Client: The site I'm after features a tryptophan on a helix, with a glutamate right beside it. The target is a carrier domain-containing protein from Myxococcota, possibly just one domain of it: MDATSVNQALKGFITEKLLHGDGADLTDHTPLLEWEIVDSLAMVSLLTFVQKTFGVTIPDAEVSPRNFQSIEALQNLIVNVAQDRPEAADGDTNKGA

My starting binder is this antibody Fv: VH: EVQLVESGGGLVQPGGSLRLSCAASGFTVSDSNMHWVRQAPGKGLEWVASIFAIFGYTSYADSVKGRFTISADTSKNTAYLQMNSLRAEDTAVYYCARSFRGYFKYWGQGTLVTVSS VL: DIQMTQSPSSLSASVGDRVTITCRASQSIGRRLAWYQQKPGKAPKLLIYSASKLQSGVPSRFSGSRSGTDFTLTISSLQPEDFATYYCQQNYTYPLTFGQGTKVEIK

Structure prediction before any mutation:
């Protein structure tokens, strides 16, 4: 699974589905949670997209602010889950996003 | 159809405590991003606190950190602002608001808090 | 923290006038700016989001624009119901901050 292709697919989905085509300001570091681009409803759509597009089911323990704060963080999570199952890697929540 | 109704405002002495409520209808508070914004008499708007439905995380203005706590109760469909160690400069009309994509689309009508000895 | 500086603090204009209110951010905020209208005794009402997008139900005489860190709210033909105070607000980073407000009075 190629990180660049994951990045492009995430940007495409977020732009078209979550921002309704308005992705001019979207970068790898855009604060997805603070800007409410990924809210509670959008999270369901995003996880569904990840499963359908990459065949990846993100473990509940990995659904965290640290992993969903940016496209870069989410891209790295998807690549790691697809290659590796780091179940015990992260038990805390990053509130400092 | 979306409605926010604040309550719990009143007169309180400095150092006192007060709990504001924001009762919601037409949407589910626990699925929404909720905020408190205040306006001192004759002054502008000041953001106070936010609670985000996703992960339940919170953020506070520096002027209220450590004194105020924002929370939400799913069973009552209500957001709260617990205000402790109140000061005269906390005197304001307090609005609750619901955001969409970070923009405050829905507002309550406000509740007045007066901190005076 | 990002400071939002509005000008003017107040203005008087006649019905039919073109009114312009400006808001400057102390640093780059992209398009993460809102304009609110507040009438006496009422809660604020969202007019413009994402710097230039008109909120549903807001009359088309209202528009927003951006040039770098300078943002403008324009009322193309002032109406009697537009007597209000207008606030800009950035949501680029926390803490969220508002401009100090611009009071618009009808002559």
């Amino acid at each position: 699974m190629d990180a660049t292709s994951v990045n492009q697919a995430l940007k495409g989905f977020i732009t078209e589905k979550l921002l309704h085509g308005d992705g001019a300001d979207l970068t790898d570091h855009t604060p997805l949670l603070e800007w409410e681009i990924v809210d509670s409803l959008a999270m369901v759509s995003l996880l569904t997209f990840v499963q359908k597009t990459f065949g990846v089911t993100i473990p509940d323990a990995e659904v965290s602010p640290r992993n969903f704060q940016s496209i870069e963080a989410l891209q790295n999570l998807i690549v790691n889950v697809a290659q590796d199952r780091p179940e015990a890697a992260d038990g805390d929540t990053n509130k400092g996003a | 159809e979306v409605q926010l109704v604040e309550s719990g405002g009143g007169l309180v002495q400095p150092g006192g405590s007060l709990r504001l409520s924001c009762a919601a209808s037409g949407f589910t508070v626990s699925d929404s991003n909720m905020h408190w914004v205040r306006q001192a008499p004759g002054k502008g708007l000041e953001w106070v606190a936010s609670i985000f439905a996703i992960f339940g995380y919170t953020s506070y203005a520096d002027s209220v950190k450590g004194r105020f706590t924002i929370s939400a109760d799913t069973s009552k469909n209500t957001a709260y602002l617990q205000m402790n160690s109140l000061r005269a400069e906390d005197t304001a009309v307090y609005y609750c608001a619901r955001s969409f994509r970070g923009y405050f689309k829905y507002w309550g009508q406000g509740t007045l808090v007066t901190v005076s000895s | 923290d990002i400071q939002m500086t509005q000008s003017p603090s107040s203005l008087s204009a006649s019905v039919g006038d073109r009114v312009t209110i400006t808001c400057r951010a102390s640093q780059s905020i992209g398009r993460r700016l809102a304009w609110y209208q507040q009438k006496p005794g009422k809660a604020p009402k969202l007019l413009i989001y994402s710097a230039s997008k008109l909120q549903s139900g807001v009359p088309s005489r209202f528009s927003g624009s951006r040039s770098g860190t300078d943002f403008t709210l324009t009322i193309s033909s002032l109406q009697p119901e537009d007597f209000a105070t207008y606030y800009c607000q950035q949501n680029y980073t926390y803490p969220l901050t508002f401009g100090q407000g611009t009071k618009v009075e009808i002559k």

Consultant: That pair is W35 and E36, near an acidic D22 and D25 and a largely hydrophobic patch of L33, M43, P65 and F68. Every structure here is a prediction, and every verdict on binding is computed from the modelled interface rather than measured. I mark antibody residues HC or LC, for heavy or light chain, and number each chain sequentially. Unmarked residues are the target's.

Client: Would HC N33→Y/F104→L help or hurt the interaction?

Consultant: Help, by the prediction, so this becomes the working design. HC N33 in CDR-H1 touches and hydrogen-bonds only E36. The longer tyrosine still touches E36 but also reaches L33 and hydrogen-bonds to the backbone of L33 and V38. HC 104 makes no lasting contact either way, so the tyrosine is the likelier contributor, though the replacements come together.

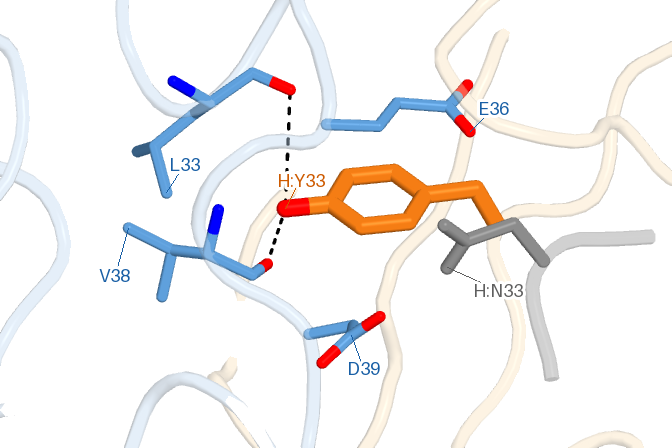
HC N33→Y near target L33, E36, V38 and D39, with the old side chain gray, the new one orange and target residues blue. The close-ups each come from a single predicted structure, whose polar contacts are dashed; the text counts only contacts that most of the models share.

Client: Say we add HC Y33→K/Y57→I/S99→Y. Gain, loss, or no real change?

Consultant: A large predicted loss. The mutant has no reliable modelled position on the target. It gives up the new tyrosine, the bond from HC Y57 to E34 and the bond from HC S99 to E36, and I can't say which matters most.

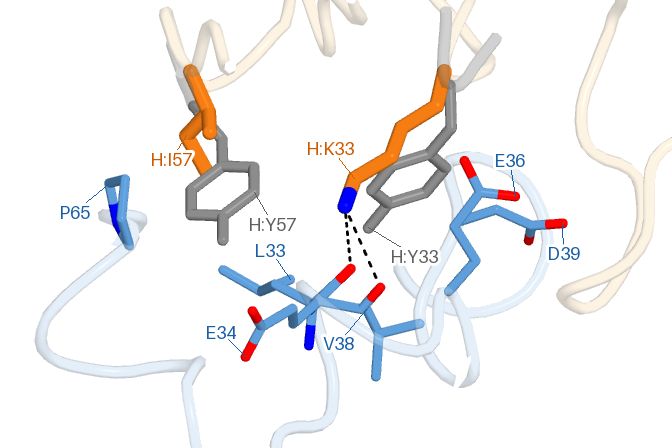
HC Y33→K/Y57→I near target L33, E34, E36 and P65.

Client: Is LC R32→Y/K53→N likely to make the binder stickier?

Consultant: No, likely far less sticky. In the working design, LC R32 lies against W35 and LC K53 forms a salt bridge with D22. Removing positive charges beside an acidic surface may be the trouble, but the mutant's placement is too uncertain to tell.

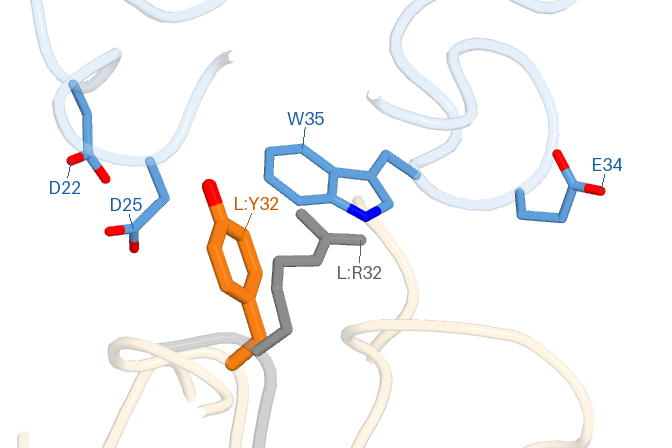
LC R32→Y near target D22, D25, E34 and W35.

Client: What's LC G30→L/Y92→F/T93→Q likely to do to binding?

Consultant: Likely enhance it, and this is the new working design. LC G30 in CDR-L1 only grazes D25, whereas leucine rests against both D25 and W35. LC F92 keeps the tyrosine's contact and backbone hydrogen bond with W35, and LC Q93 just brushes E34. Extra nonpolar cover for the tryptophan is a plausible explanation.

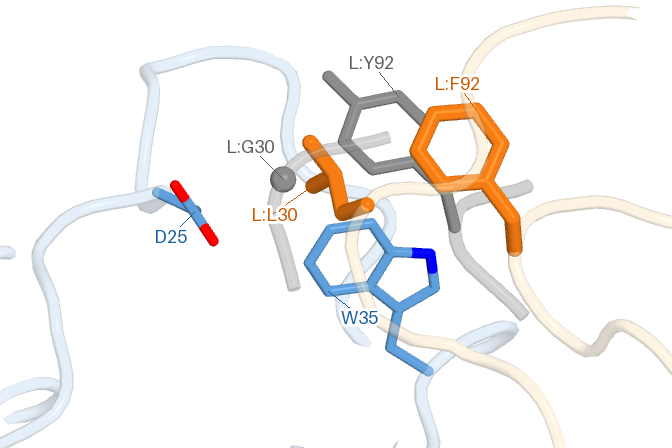
LC G30→L/Y92→F beside target D25 and W35.

Client: Does HC D31→I/F52→Y help or hurt?

Consultant: It's predicted to hurt badly. HC I31 still touches S40 but lacks the backbone hydrogen bond seen with aspartate. HC Y52 stays against D39 and adds a bond to the S40 backbone. That exchange doesn't explain so large a drop.

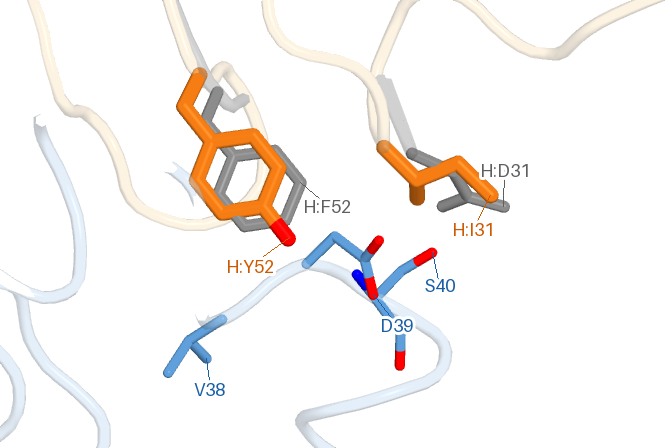
HC D31→I/F52→Y near target V38, D39 and S40.

Client: With HC Y33→H/Y57→F/LC F92→M, is there a gain, a loss or no real change?

Consultant: A large computed loss. HC H33 keeps only E36, losing V38, D39 and the tyrosine's bonds to the target backbone, perhaps because histidine is too short. HC H35 also loses its bond to E36. HC F57 shifts from L33 and P65 to E34, while LC M92 preserves the W35 contacts, so I suspect the heavy chain.

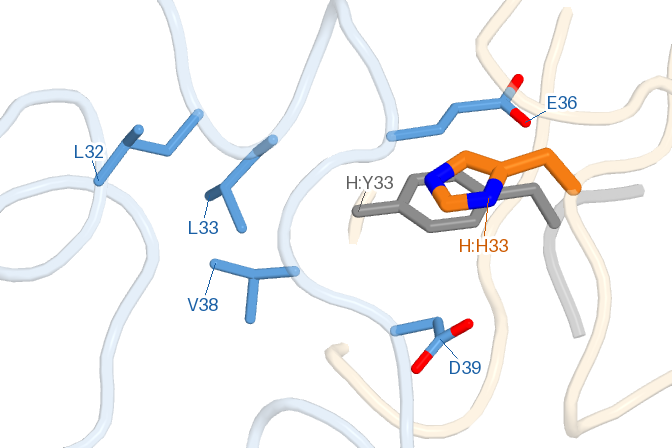
HC Y33→H near target L33, E36, V38 and D39.

Client: Would HC Y57→V/LC L96→W make it stickier?

Consultant: Yes, likely stickier, and we carry both forward in the working design. HC V57 in CDR-H2 keeps P65 but lets go of L33. LC W96 in CDR-L3 lightly touches E34 and E36, where leucine has no lasting contact. The larger ring may fill spare room, but these small changes don't clearly account for the gain.

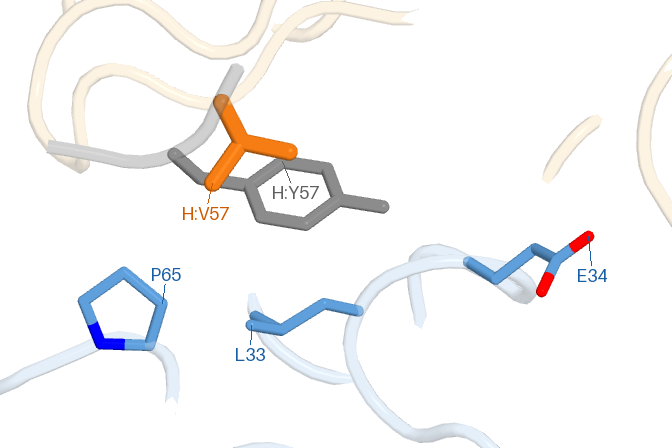
HC Y57→V near target L33, E34 and P65.

Client: What should I expect from HC F52→Y/V57→L?

Consultant: Likely no real change, so the working design stays. HC Y52 again adds a bond to the S40 backbone and HC L57 regains L33, while LC R32 loses a bond to the W35 backbone. Tyrosine is tolerated here, which suggests its earlier loss involves HC I31 or the different background.

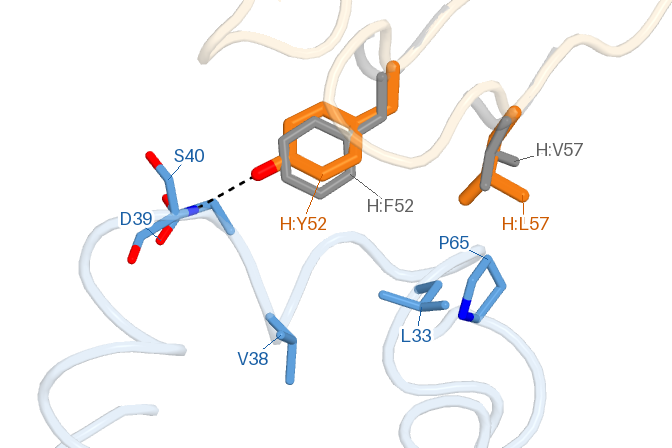
HC F52→Y/V57→L near target L33, D39, S40 and P65.

Client: Would HC D31→Y/F55→V help or hurt?

Consultant: Neither, really, in the prediction. HC F55 spans L33, M43, V63, S64, P65 and F68, and valine keeps all but V63 and F68. HC Y31 stays against S40 and bonds to it through its own backbone. The salt bridge from LC K53 to D22 disappears too. A smaller hydrophobic residue seems adequate for the patch, at least in this pairing.

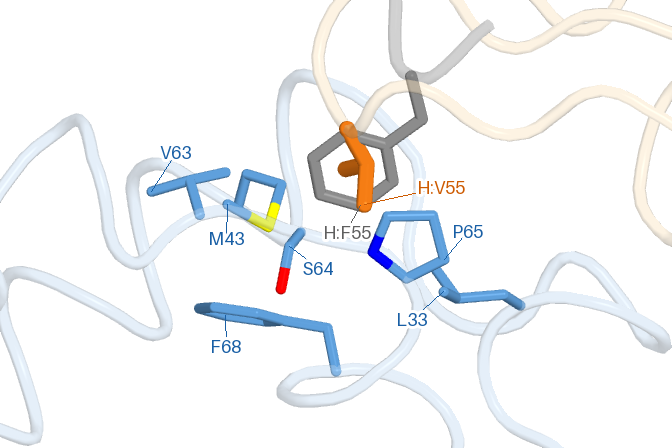
HC F55→V against target L33, M43, V63, S64, P65 and F68.

Client: Say we engineer in HC D31→T/LC K53→Y. Gain, loss, or no real change?

Consultant: No real change is expected. HC T31 keeps the S40 contact and adds a backbone hydrogen bond. LC Y53 trades the salt bridge with D22 for a hydrogen bond and close contact, so a positive charge there appears optional.

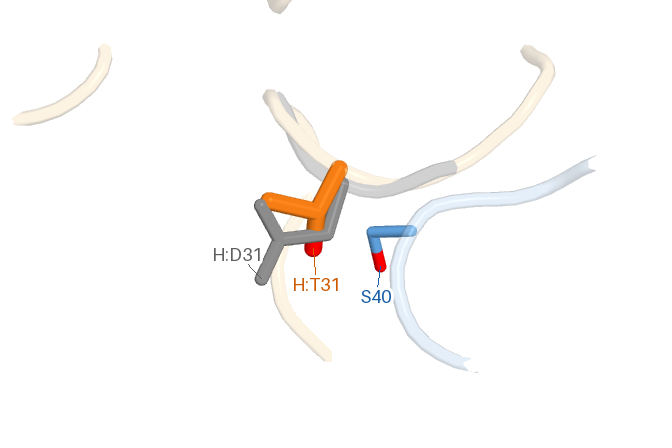
HC D31→T beside target S40.

Client: Is HC S99→H/R101→A likely to be stickier?

Consultant: No, likely much less sticky. In CDR-H3, HC H99 keeps the serine's bond to E36 and adds D39. But HC A101 loses the arginine's contact with L18 and its bond to that residue's backbone, and HC G102 loses its backbone bond to E36. The missing arginine or a loop disturbed by histidine could be responsible.

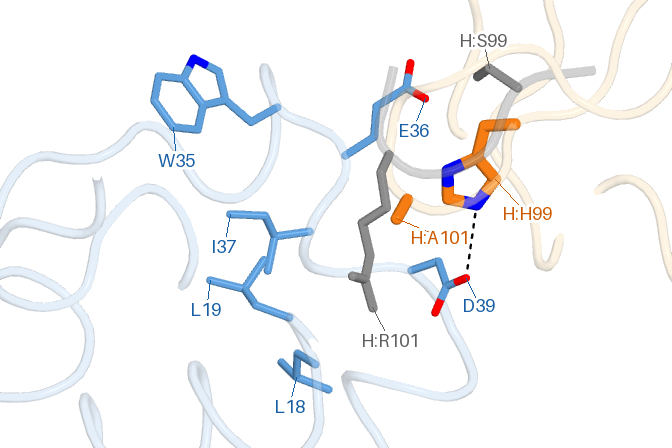
HC S99→H/R101→A near target L18, W35, E36 and D39.

Client: What's HC I54→M/G102→N likely to do?

Consultant: Likely diminish binding sharply. HC M54 sits more fully against S40 and M43 than isoleucine does. HC N102 keeps the backbone bond to E36, touches W35 and E36, and bonds to the E34 backbone. Yet HC F55 loses F68, and LC R32 loses its bond to W35. A side chain in place of glycine may push its neighbors out of position.

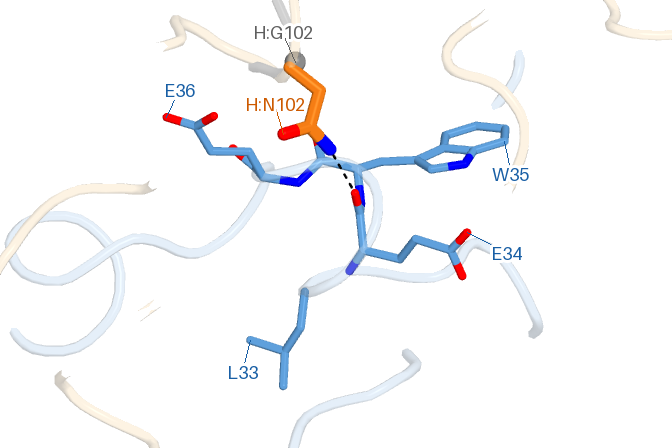
HC G102→N near target L33, E34, W35 and E36.

Client: Does HC F55→H/G102→Y/LC R32→W help or hurt?

Consultant: The prediction says it hurts greatly, and it offers no dependable arrangement of the complex. The mutant puts a polar ring at the hydrophobic patch and bulky rings where HC G102 meets E36 and LC R32 meets W35. Any of those could interfere.

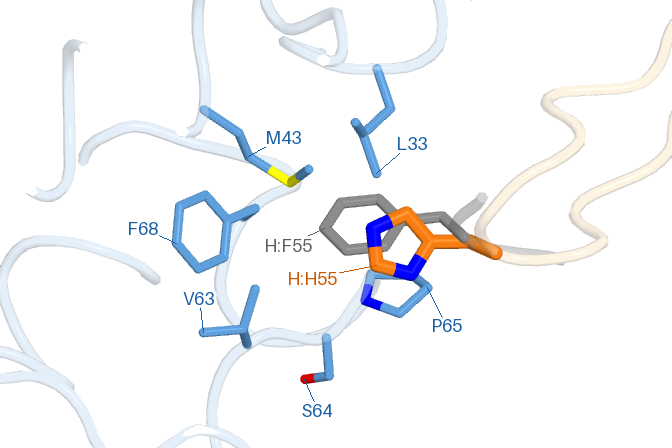
HC F55→H overlaid on the earlier design's pose, near target L33, M43, P65 and F68.

Client: And HC S99→R/G102→H: gain, loss, or no real change?

Consultant: A large predicted loss, with no trustworthy placement to inspect. Both original residues are small and hydrogen-bond to E36. Arginine might seem a natural partner for glutamate, but there may be too little room for these larger side chains.

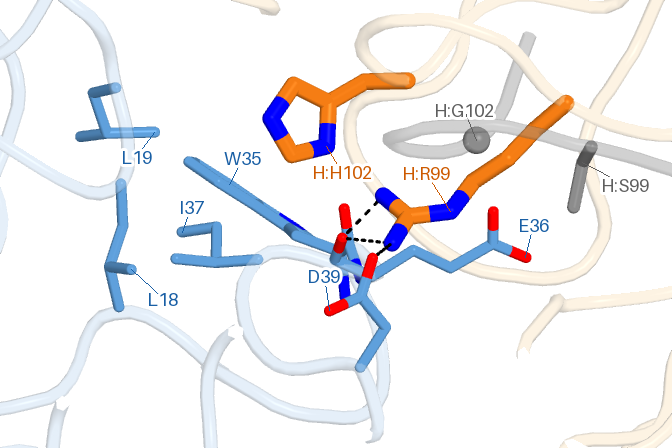
HC S99→R/G102→H near target W35, E36, I37 and D39.

Client: Could HC D31→E/R101→Q/G102→P make it stickier?

Consultant: No, likely less sticky. HC E31 keeps S40 and adds a bond between the backbones, but HC Q101 loses L18 and merely skims H20. HC P102 touches W35 and E36, yet proline has no backbone NH to donate, and the glycine's bond to E36 is gone. Those CDR-H3 losses are the probable cause.

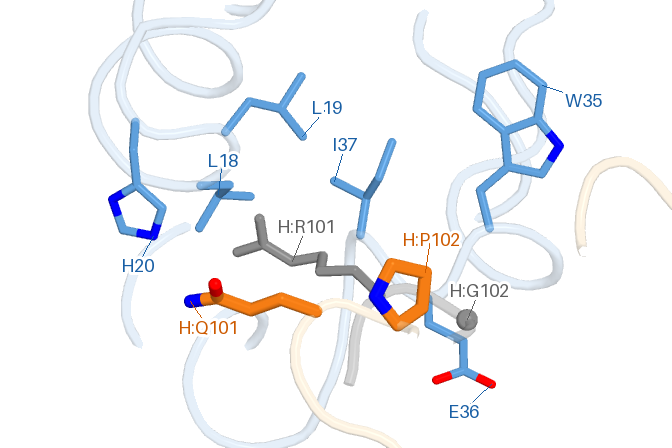
HC R101→Q/G102→P near target L18, H20, W35 and E36.

Client: What's LC R31→Y/Y94→F likely to do to binding?

Consultant: Likely diminish it. LC 31 only grazes D25 either way, and LC F94 keeps the tyrosine's contact and backbone bond with E34. The cost may be indirect, since LC L30 slips off W35 and LC R32 loses its bond to the W35 backbone.

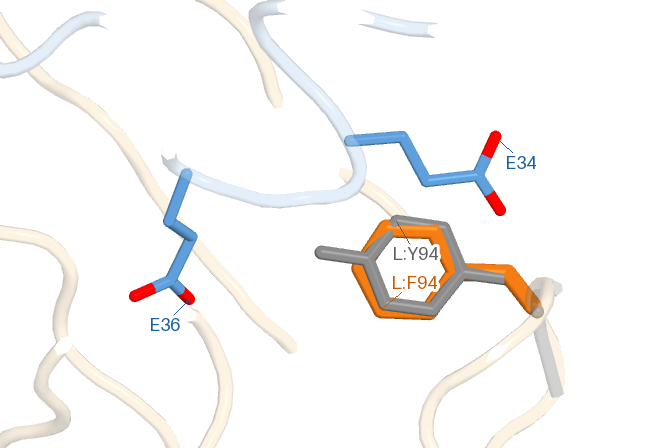
LC Y94→F beside target E34 and E36.

Client: Would HC G102→N/LC R32→Y help or hurt?

Consultant: Hurt, and by a wide predicted margin. HC N102 keeps the backbone bond to E36 and presses against W35 and E36. LC Y32 still touches W35 but lacks the arginine's bond to its backbone, and LC L30 loses W35. Both replacements appear in other losing mutants, so I can't separate their effects.

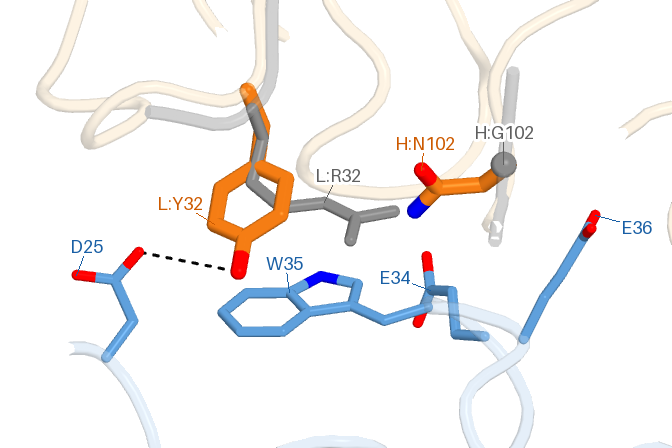
HC G102→N/LC R32→Y near target D25, E34, W35 and E36.

Client: Which design comes out best overall?

Consultant: The working design, with HC N33→Y/Y57→V/F104→L and LC G30→L/Y92→F/T93→Q/L96→W. It is predicted to bind far better than the start, with a confidently modelled interface: VH: EVQLVESGGGLVQPGGSLRLSCAASGFTVSDSYMHWVRQAPGKGLEWVASIFAIFGVTSYADSVKGRFTISADTSKNTAYLQMNSLRAEDTAVYYCARSFRGYLKYWGQGTLVTVSS VL: DIQMTQSPSSLSASVGDRVTITCRASQSILRRLAWYQQKPGKAPKLLIYSASKLQSGVPSRFSGSRSGTDFTLTISSLQPEDFATYYCQQNFQYPWTFGQGTKVEIK

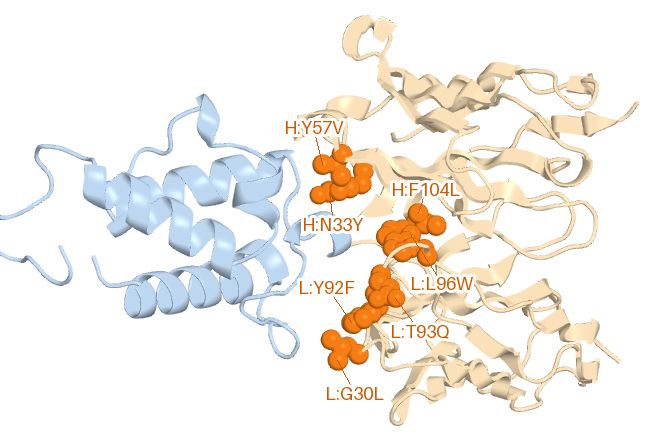
The final complex, with the target pale blue, the binder pale orange and side chains that differ from the start as orange spheres.

Client: So what does this target want from a binder?

Consultant: The predictions favor a close fit around W35 and E36, though no replacement is tested alone. For W35, they favor nonpolar residues at LC 30 and LC 92, plus LC R32 to reach its backbone. For E36, they favor hydrogen bonds from HC H35, a small HC S99 and the backbone of HC G102. HC Y33 supplies a long ring whose hydroxyl can reach the target backbone, HC R101 holds L18, and LC Y94 meets E34.

The patch around L33, M43 and P65 suits hydrophobic residues at HC 55 and HC 57, with some freedom in size. HC 31, HC 52 and LC 53 accept some alternatives without a predicted gain.

The modelling argues against enlarging HC S99 or HC G102, or replacing HC Y33, HC R101 or LC R32, since every mutant that does so fares worse. It also favors keeping the existing fit around W35 and E36 over adding contacts that disturb it.